The starting design is a 124-residue nanobody (VHH) modelled against large ribosomal subunit protein uL23 from the Parcubacteria group.

Target sequence: MKKHPGNIIISPRITEKGAYMSESGVYVFNVALTANKKEIGEAITELFKVTPRSVRVAHIPRKQVVTRNTNRKGMTAGGKKAYVYLKKGDKIEIV

Starting design: EVQLVESGGGLVQPGGSLRLSCAASGFTDRISAYGWFRQAPGQEREFVALIVTRFPLTDYSDSAKGRFTISRDNAKNTVYLQMNSLKPEDTGVYFCAAAEALQGLRIPEFYDYWGQGTQVTVSS

Structure prediction before any mutation:
Amino acid sequence: MKKHPGNIIISPRITEKGAYMSESGVYVFNVALTANKKEIGEAITELFKVTPRSVRVAHIPRKQVVTRNTNRKGMTAGGKKAYVYLKKGDKIEIV
Amino acid sequence: EVQLVESGGGLVQPGGSLRLSCAASGFTDRISAYGWFRQAPGQEREFVALIVTRFPLTDYSDSAKGRFTISRDNAKNTVYLQMNSLKPEDTGVYFCAAAEALQGLRIPEFYDYWGQGTQVTVSS
Repeated sequence: MKKHPGNIIISPRITEKGAYMSESGVYVFNVALTANKKEIGEAITELFKVTPRSVRVAHIPRKQVVTRNTNRKGMTAGGKKAYVYLKKGDKIEIV
Repeated sequence: EVQLVESGGGLVQPGGSLRLSCAASGFTDRISAYGWFRQAPGQEREFVALIVTRFPLTDYSDSAKGRFTISRDNAKNTVYLQMNSLKPEDTGVYFCAAAEALQGLRIPEFYDYWGQGTQVTVSS
């Protein structure tokens, strides 16, 4: 069963000044932990109407943190990110 | 096919408030964003505000910032535009629009579905 694109692409990882990445044709997204490169490429095509030339994935490791009032250690959530490389001339400009 | 129906327009004094509603129906699962646009007579449609359905992102035109708020009720499949501190230059027909793609959302041509519009008149 094919996953819904909204369940694959969680959110963009774009700062206020994402222009440098768009000039390079590379876009970074938070993606579902279970998503593979093929699913991510298909979701990008469906959501943004561009087909990437390649997709690379990387894990965001969970980090140990200390809560300030209790000296207790906790963990950040971690995640998965995808680097989406567009064909020359293609772009993603949400706004 | 998606249908969009705006409501909530009317006549209001300068400084007043209105809340516009946009009820979406039909095949809405594909909609990635909703937008509000406005058009005064003899002018092109002008971007006012947008809200993305896939993740929390909103954006506003310079004229709307600080005065207007876009929001969405997922359960009712309805988008709202709260307009405060209204001015005569806000007068026009306000359109709700929906886009399947997350591309160029300040630009009217990137929206696939449009409502019929609701008139907003700000006059003393």

Numbering runs sequentially along each chain, with no antibody scheme. The binding verdicts rest on predicted structures, so both are computed rather than measured.

The binder's CDR3, from A101 to L105, runs from the end of a target helix (L47, F48 and the adjoining K49) to the target's C-terminal tail, K91 to V95. From CDR2, R54 rests on target L47, F55 on the target strand at S11 and P12, and L50 and D59 on target V95. Each round mutates the best design so far, the incumbent.

Round 1 is Q103F. The binder's Q103 hydrogen bonds to the backbone of target F48, K91 and E93 and lies against F48 and I92. Predicted affinity decreases sharply relative to the incumbent. The variant has no reliable docking position. Phenylalanine cannot replace the amide's hydrogen bonds, which probably anchor CDR3 between helix and tail.

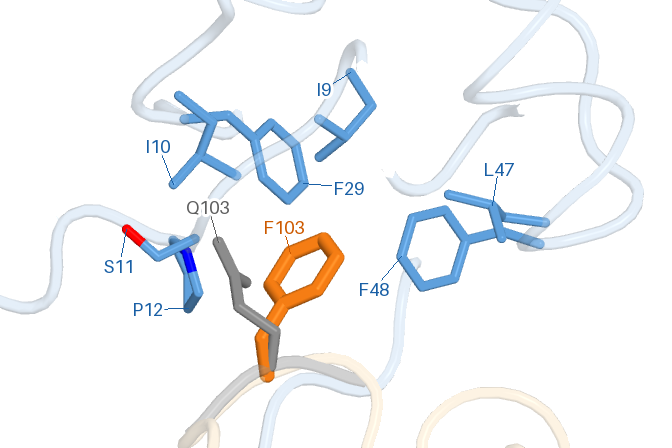
Q103F near target P12, L47 and F48, with the old binder laid onto the new pose, the old side chain gray, the new one orange and target residues blue. The close-ups each come from a single predicted structure, whose polar contacts are dashed; the text counts only contacts that most of the models share.

Round 2 is L102Y. The leucine contacts target F48, while its backbone pairs with that of target L47. The prediction: a much worse binder. No convincing complex forms, perhaps because the longer, polar-tipped ring does not fit a spot suited to an aliphatic group.

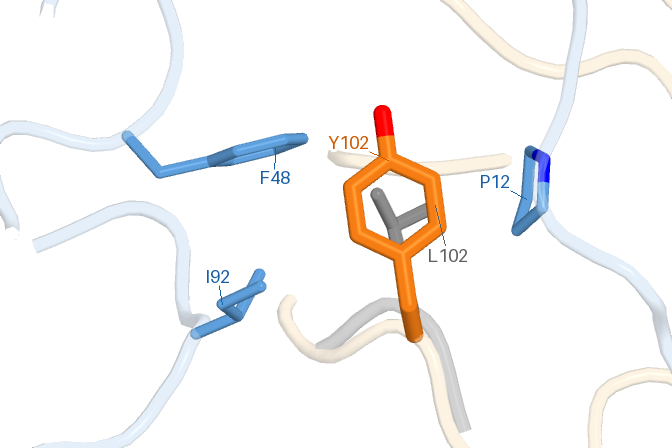
L102Y near target P12, F48 and I92, with the old binder overlaid on the new pose.

Round 3 is F55S, replacing the CDR2 ring that sits on target S11 and P12. If this mutation is made, the binder is expected to bind far worse. Its placement becomes uncertain, and the likely cause is lost nonpolar cover over the strand.

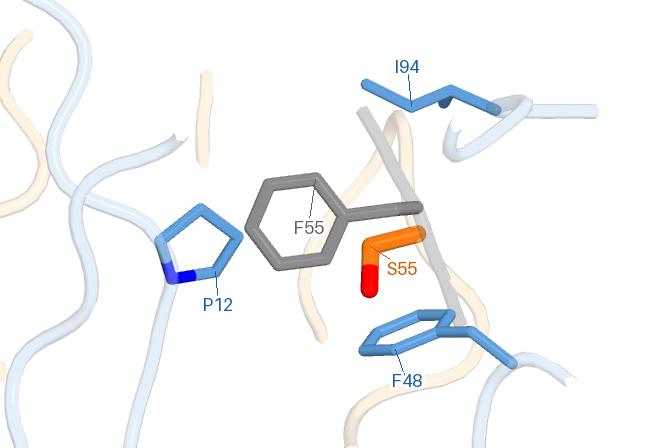
F55S near target P12, F48 and I94, with the old binder overlaid on the new pose.

Round 4 is S32K in CDR1, where serine only grazes target L47. Once lysine is introduced, the nanobody becomes a much weaker binder in the model. It finds no settled orientation. A flexible, charged side chain may be a poor neighbor for that leucine.

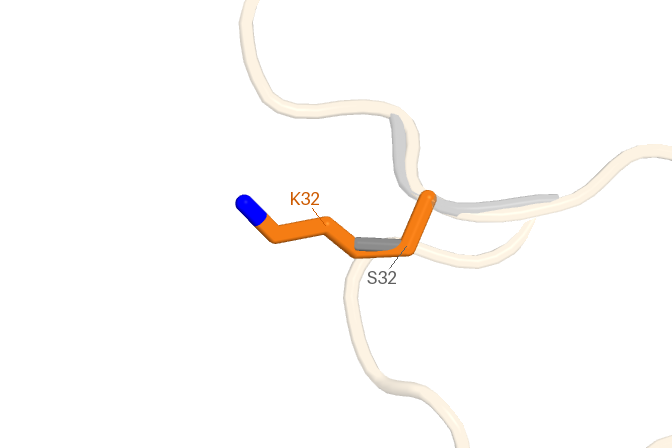
S32K, with the old binder overlaid on the new pose and no target residue close enough to draw.

Round 5 is Q103T, at the glutamine that bonds to the target backbone at F48, K91 and E93. The variant's computed affinity comes out far behind the incumbent's. No dependable pose emerges. Threonine is polar, but probably too short to span helix and tail.

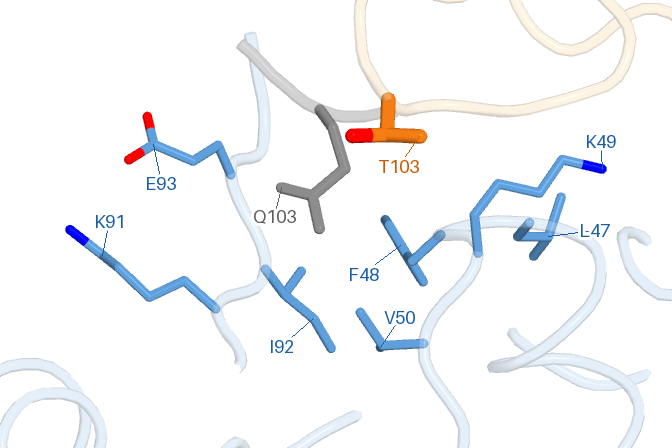
Q103T with target F48, K91, I92 and E93.

Round 6 is E100I, at a CDR3 glutamate with no consistent target contact. With isoleucine introduced, predicted affinity falls steeply. The complex is poorly defined, and the original contacts do not explain why. An effect on the shape of CDR3 is one possibility.

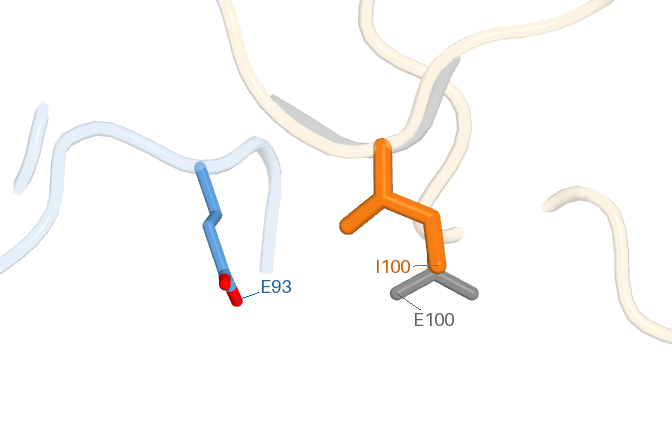
E100I near target E93, with the old binder overlaid on the new pose.

Round 7 is L50I, at a CDR2 leucine touching target V95. Modelled affinity is maintained, and the incumbent stays. Isoleucine touches the same valine, so this contact seems indifferent to where the side chain branches.

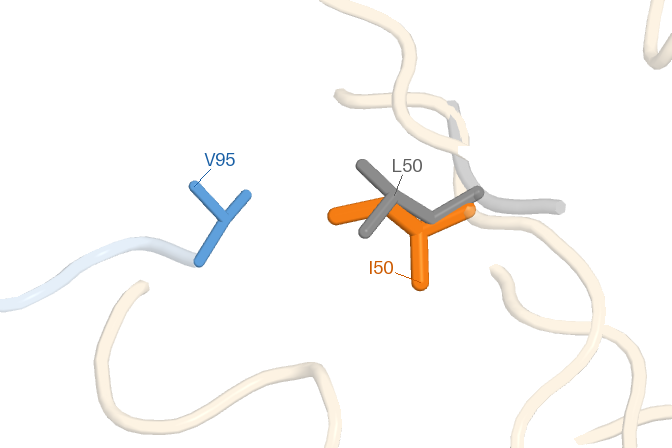
L50I with target V95.

Round 8 is F55L, at the ring lying on target S11 and P12. The computed result: a far worse binder. The variant cannot be placed with confidence. Hydrophobicity alone appears insufficient in this background, and leucine may lack the reach or shape to cover the strand.

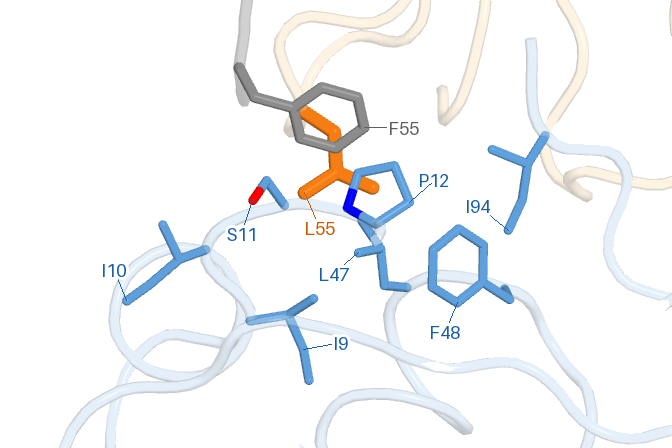
F55L with target I9 to P12, F48 and I94.

Round 9 is Q103L, replacing the amide that bonds to target F48, K91 and E93. With this swap, the nanobody is predicted to bind much worse. No clear binding mode remains. Leucine has roughly glutamine's bulk, which suggests that filling the space cannot substitute for hydrogen bonding.

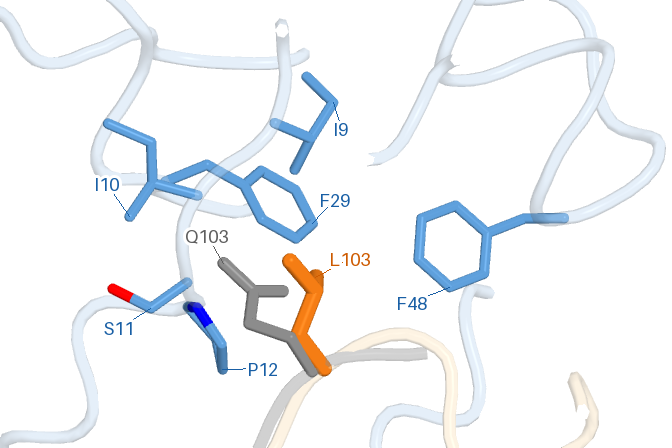
Q103L near target I9 to P12 and F48, with the old binder overlaid on the new pose.

Round 10 is R106N, at a CDR3 arginine that just brushes target V95. Once asparagine is in, the design becomes a far weaker predicted binder. Its pose is unreliable, which so slight a contact hardly explains. The positive charge might have complemented the target's nearby C-terminus.

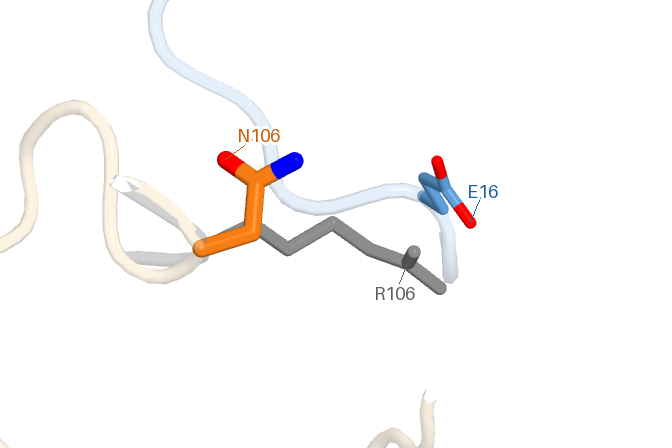
R106N near target E16, with the old binder overlaid on the new pose.

Round 11 is S32Y, at the CDR1 serine that scarcely reaches target L47. Predicted affinity comes out ahead, and this variant becomes the incumbent. Tyrosine packs against target H4 and L47. Elsewhere, binder R54 shifts from target L47 to G6, and binder L102 picks up target I94. The ring probably supplies a broad packing surface that neither serine nor lysine offers.

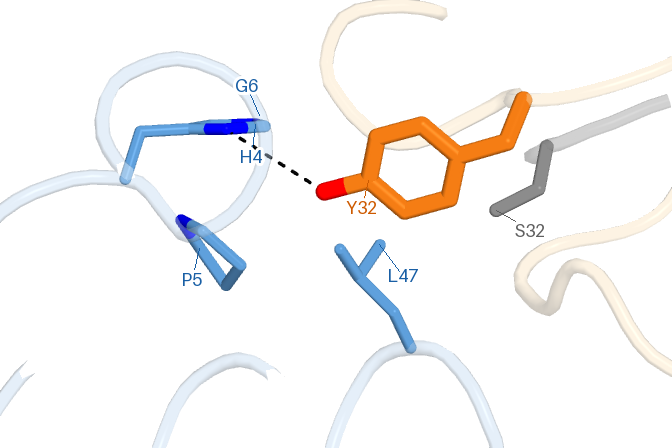
S32Y with target H4, P5, G6 and L47.

Round 12 is F110S, at a CDR3 phenylalanine with no lasting target contact. With serine introduced, computed affinity rises, and the mutation is carried forward alongside S32Y. Serine makes no steady contact either, and binder L102 loses its touch on target I94. The contacts do not account for the gain, which may come indirectly through loop conformation.

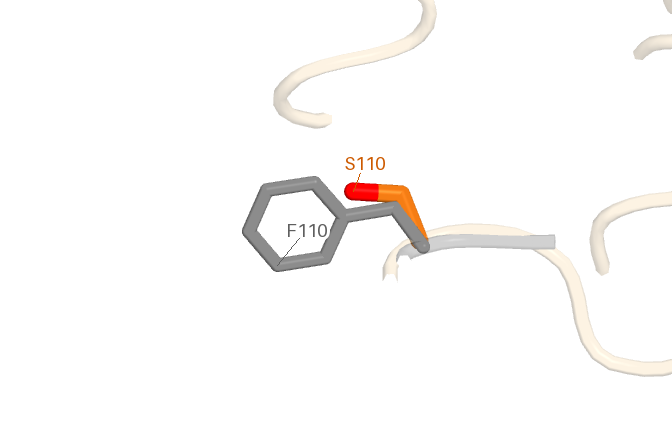
F110S, with no target residue close enough to draw.

Round 13 is R54V. In the incumbent, this CDR2 arginine lies against target G6 and hydrogen bonds to N7. Predicted affinity increases, so R54V joins the incumbent.

Valine contacts target G6 and L47, while binder Y32 gains packing on target P5 and E46 and a hydrogen bond to E46. The N7 bond goes, as do the contacts of binder R30, L50 and Q103 with target H4, V95 and I92, respectively. A compact nonpolar residue plausibly suits this patch and lets the tyrosine settle against the helices, outweighing those losses.

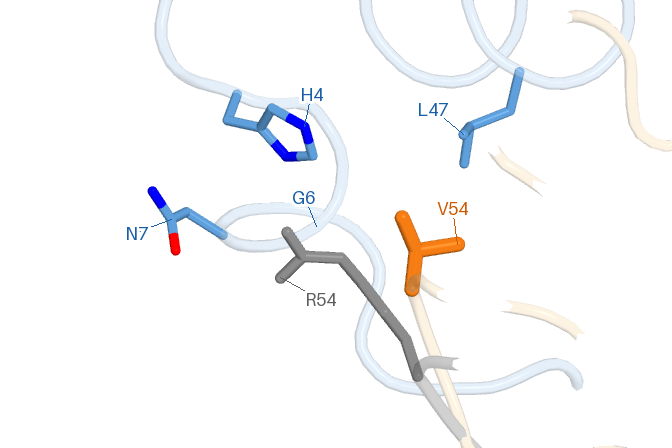
R54V with target H4, G6, N7 and L47.

Round 14 is L102I. The leucine now packs against target L47 and F48 and retains its backbone bond to L47. The prediction: essentially no change in binding, so leucine stays. Isoleucine keeps those interactions and adds target I94, while binder F55 trades target I10 for F48. Unlike tyrosine, an aliphatic residue of the same size seems to fit.

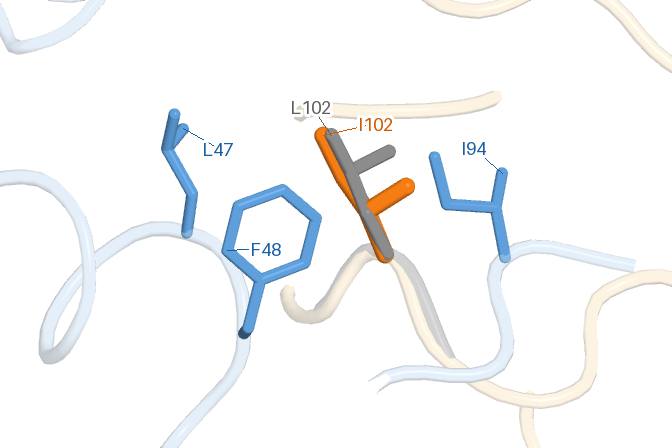
L102I with target L47, F48 and I94.

Round 15 is L105V, at a CDR3 leucine that both touches target I94 and pairs with its backbone. If valine is substituted, the binder is expected to bind about equally well, and the incumbent stands. Both interactions survive, suggesting that leucine's extra length adds little.

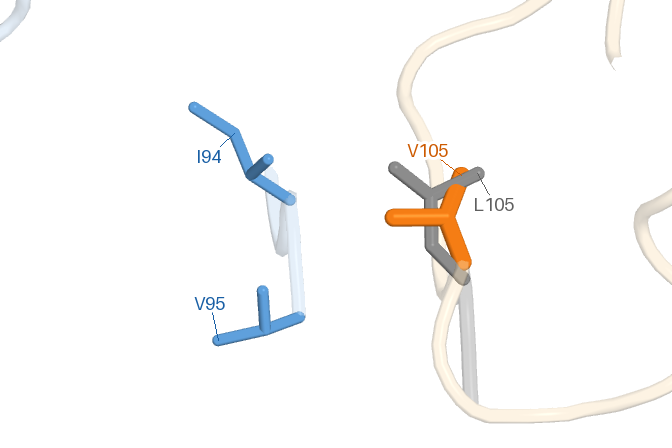
L105V with target I94 and V95.

Round 16 is G104W, at the glycine whose backbone pairs with target E93 and I94. With tryptophan in place, the modelled binder is neither tighter nor weaker, and glycine is retained. The backbone bonds persist, and the indole lies against target K91 and E93. There is evidently room, but covering these flexible, charged residues probably earns little.

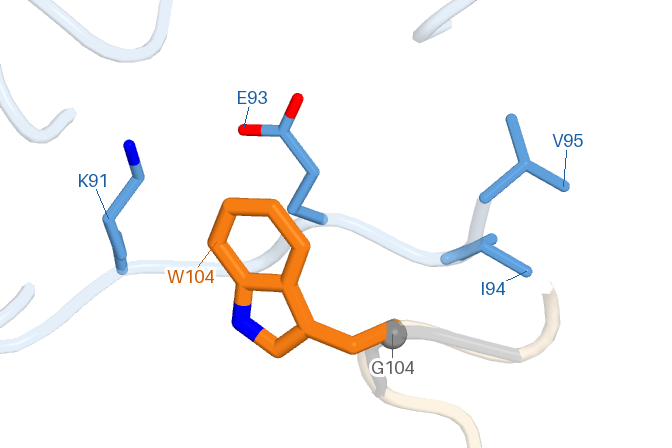
G104W with target K91, E93, I94 and V95.

Round 17 is F55M. The incumbent's ring now covers target I9, I10, S11, P12 and I94. The variant's predicted affinity comes out even, so phenylalanine stays. Methionine keeps only S11, so the contacts do not explain the tie. Its long, flexible chain may serve where serine and leucine do not, or the mutations carried forward may make this position more forgiving. The backgrounds differ, so these readings cannot be separated.

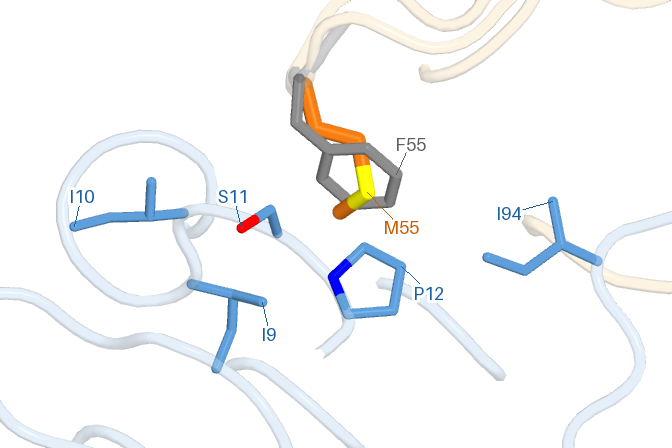
F55M with target I9 to P12 and I94.

Round 18 is L57Q, at a CDR2 leucine in glancing contact with target I94 and V95. With glutamine introduced, computed affinity holds steady, and the incumbent is unchanged. Glutamine rests against I94, and this probably peripheral site appears to accept either polarity.

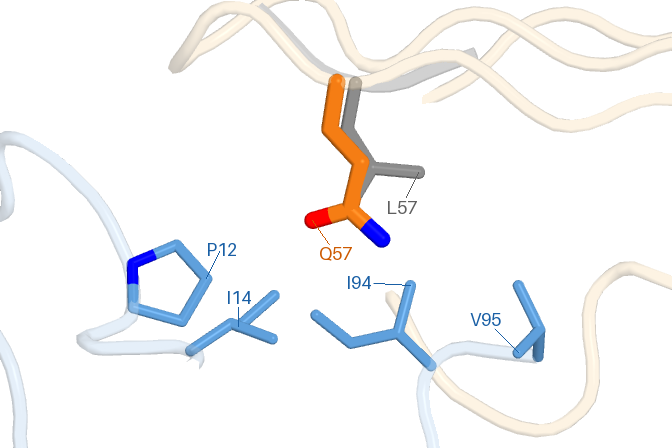
L57Q with target P12, I14, I94 and V95.

The best design of the series carries S32Y, R54V and F110S. It has a confidently modelled interface and is predicted to bind far better than the start.

Final design: EVQLVESGGGLVQPGGSLRLSCAASGFTDRIYAYGWFRQAPGQEREFVALIVTVFPLTDYSDSAKGRFTISRDNAKNTVYLQMNSLKPEDTGVYFCAAAEALQGLRIPESYDYWGQGTQVTVSS

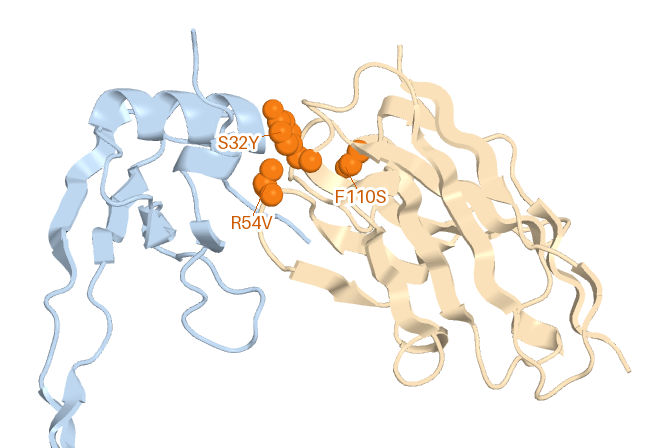
The whole final complex, with the target pale blue, the binder pale orange and the side chains that differ from the start as orange spheres.

Against this target, the predictions favor a CDR3 that hydrogen bonds to the target's backbone, with binder residues 102 to 105 linking the helix end at L47 and F48 to the tail at K91, E93 and I94. They favor glutamine at 103 and leucine or isoleucine at 102. Positions 104 and 105 are more tolerant, accepting tryptophan and valine respectively with their backbone pairing intact. Around that core, the preferred binder has tyrosine at 32 against target P5, E46 and L47, a compact valine at 54 against G6 and L47, and phenylalanine or methionine at 55 over the strand. Serine is preferred to phenylalanine at 110, while 50 and 57 allow some latitude.

The substitutions to avoid, judging by predictions on the starting background, are phenylalanine, leucine or threonine at 103, tyrosine at 102, lysine at 32, and serine or leucine at 55. The predictions also favor keeping binder E100 and R106, even though their side chains make little contact with the target.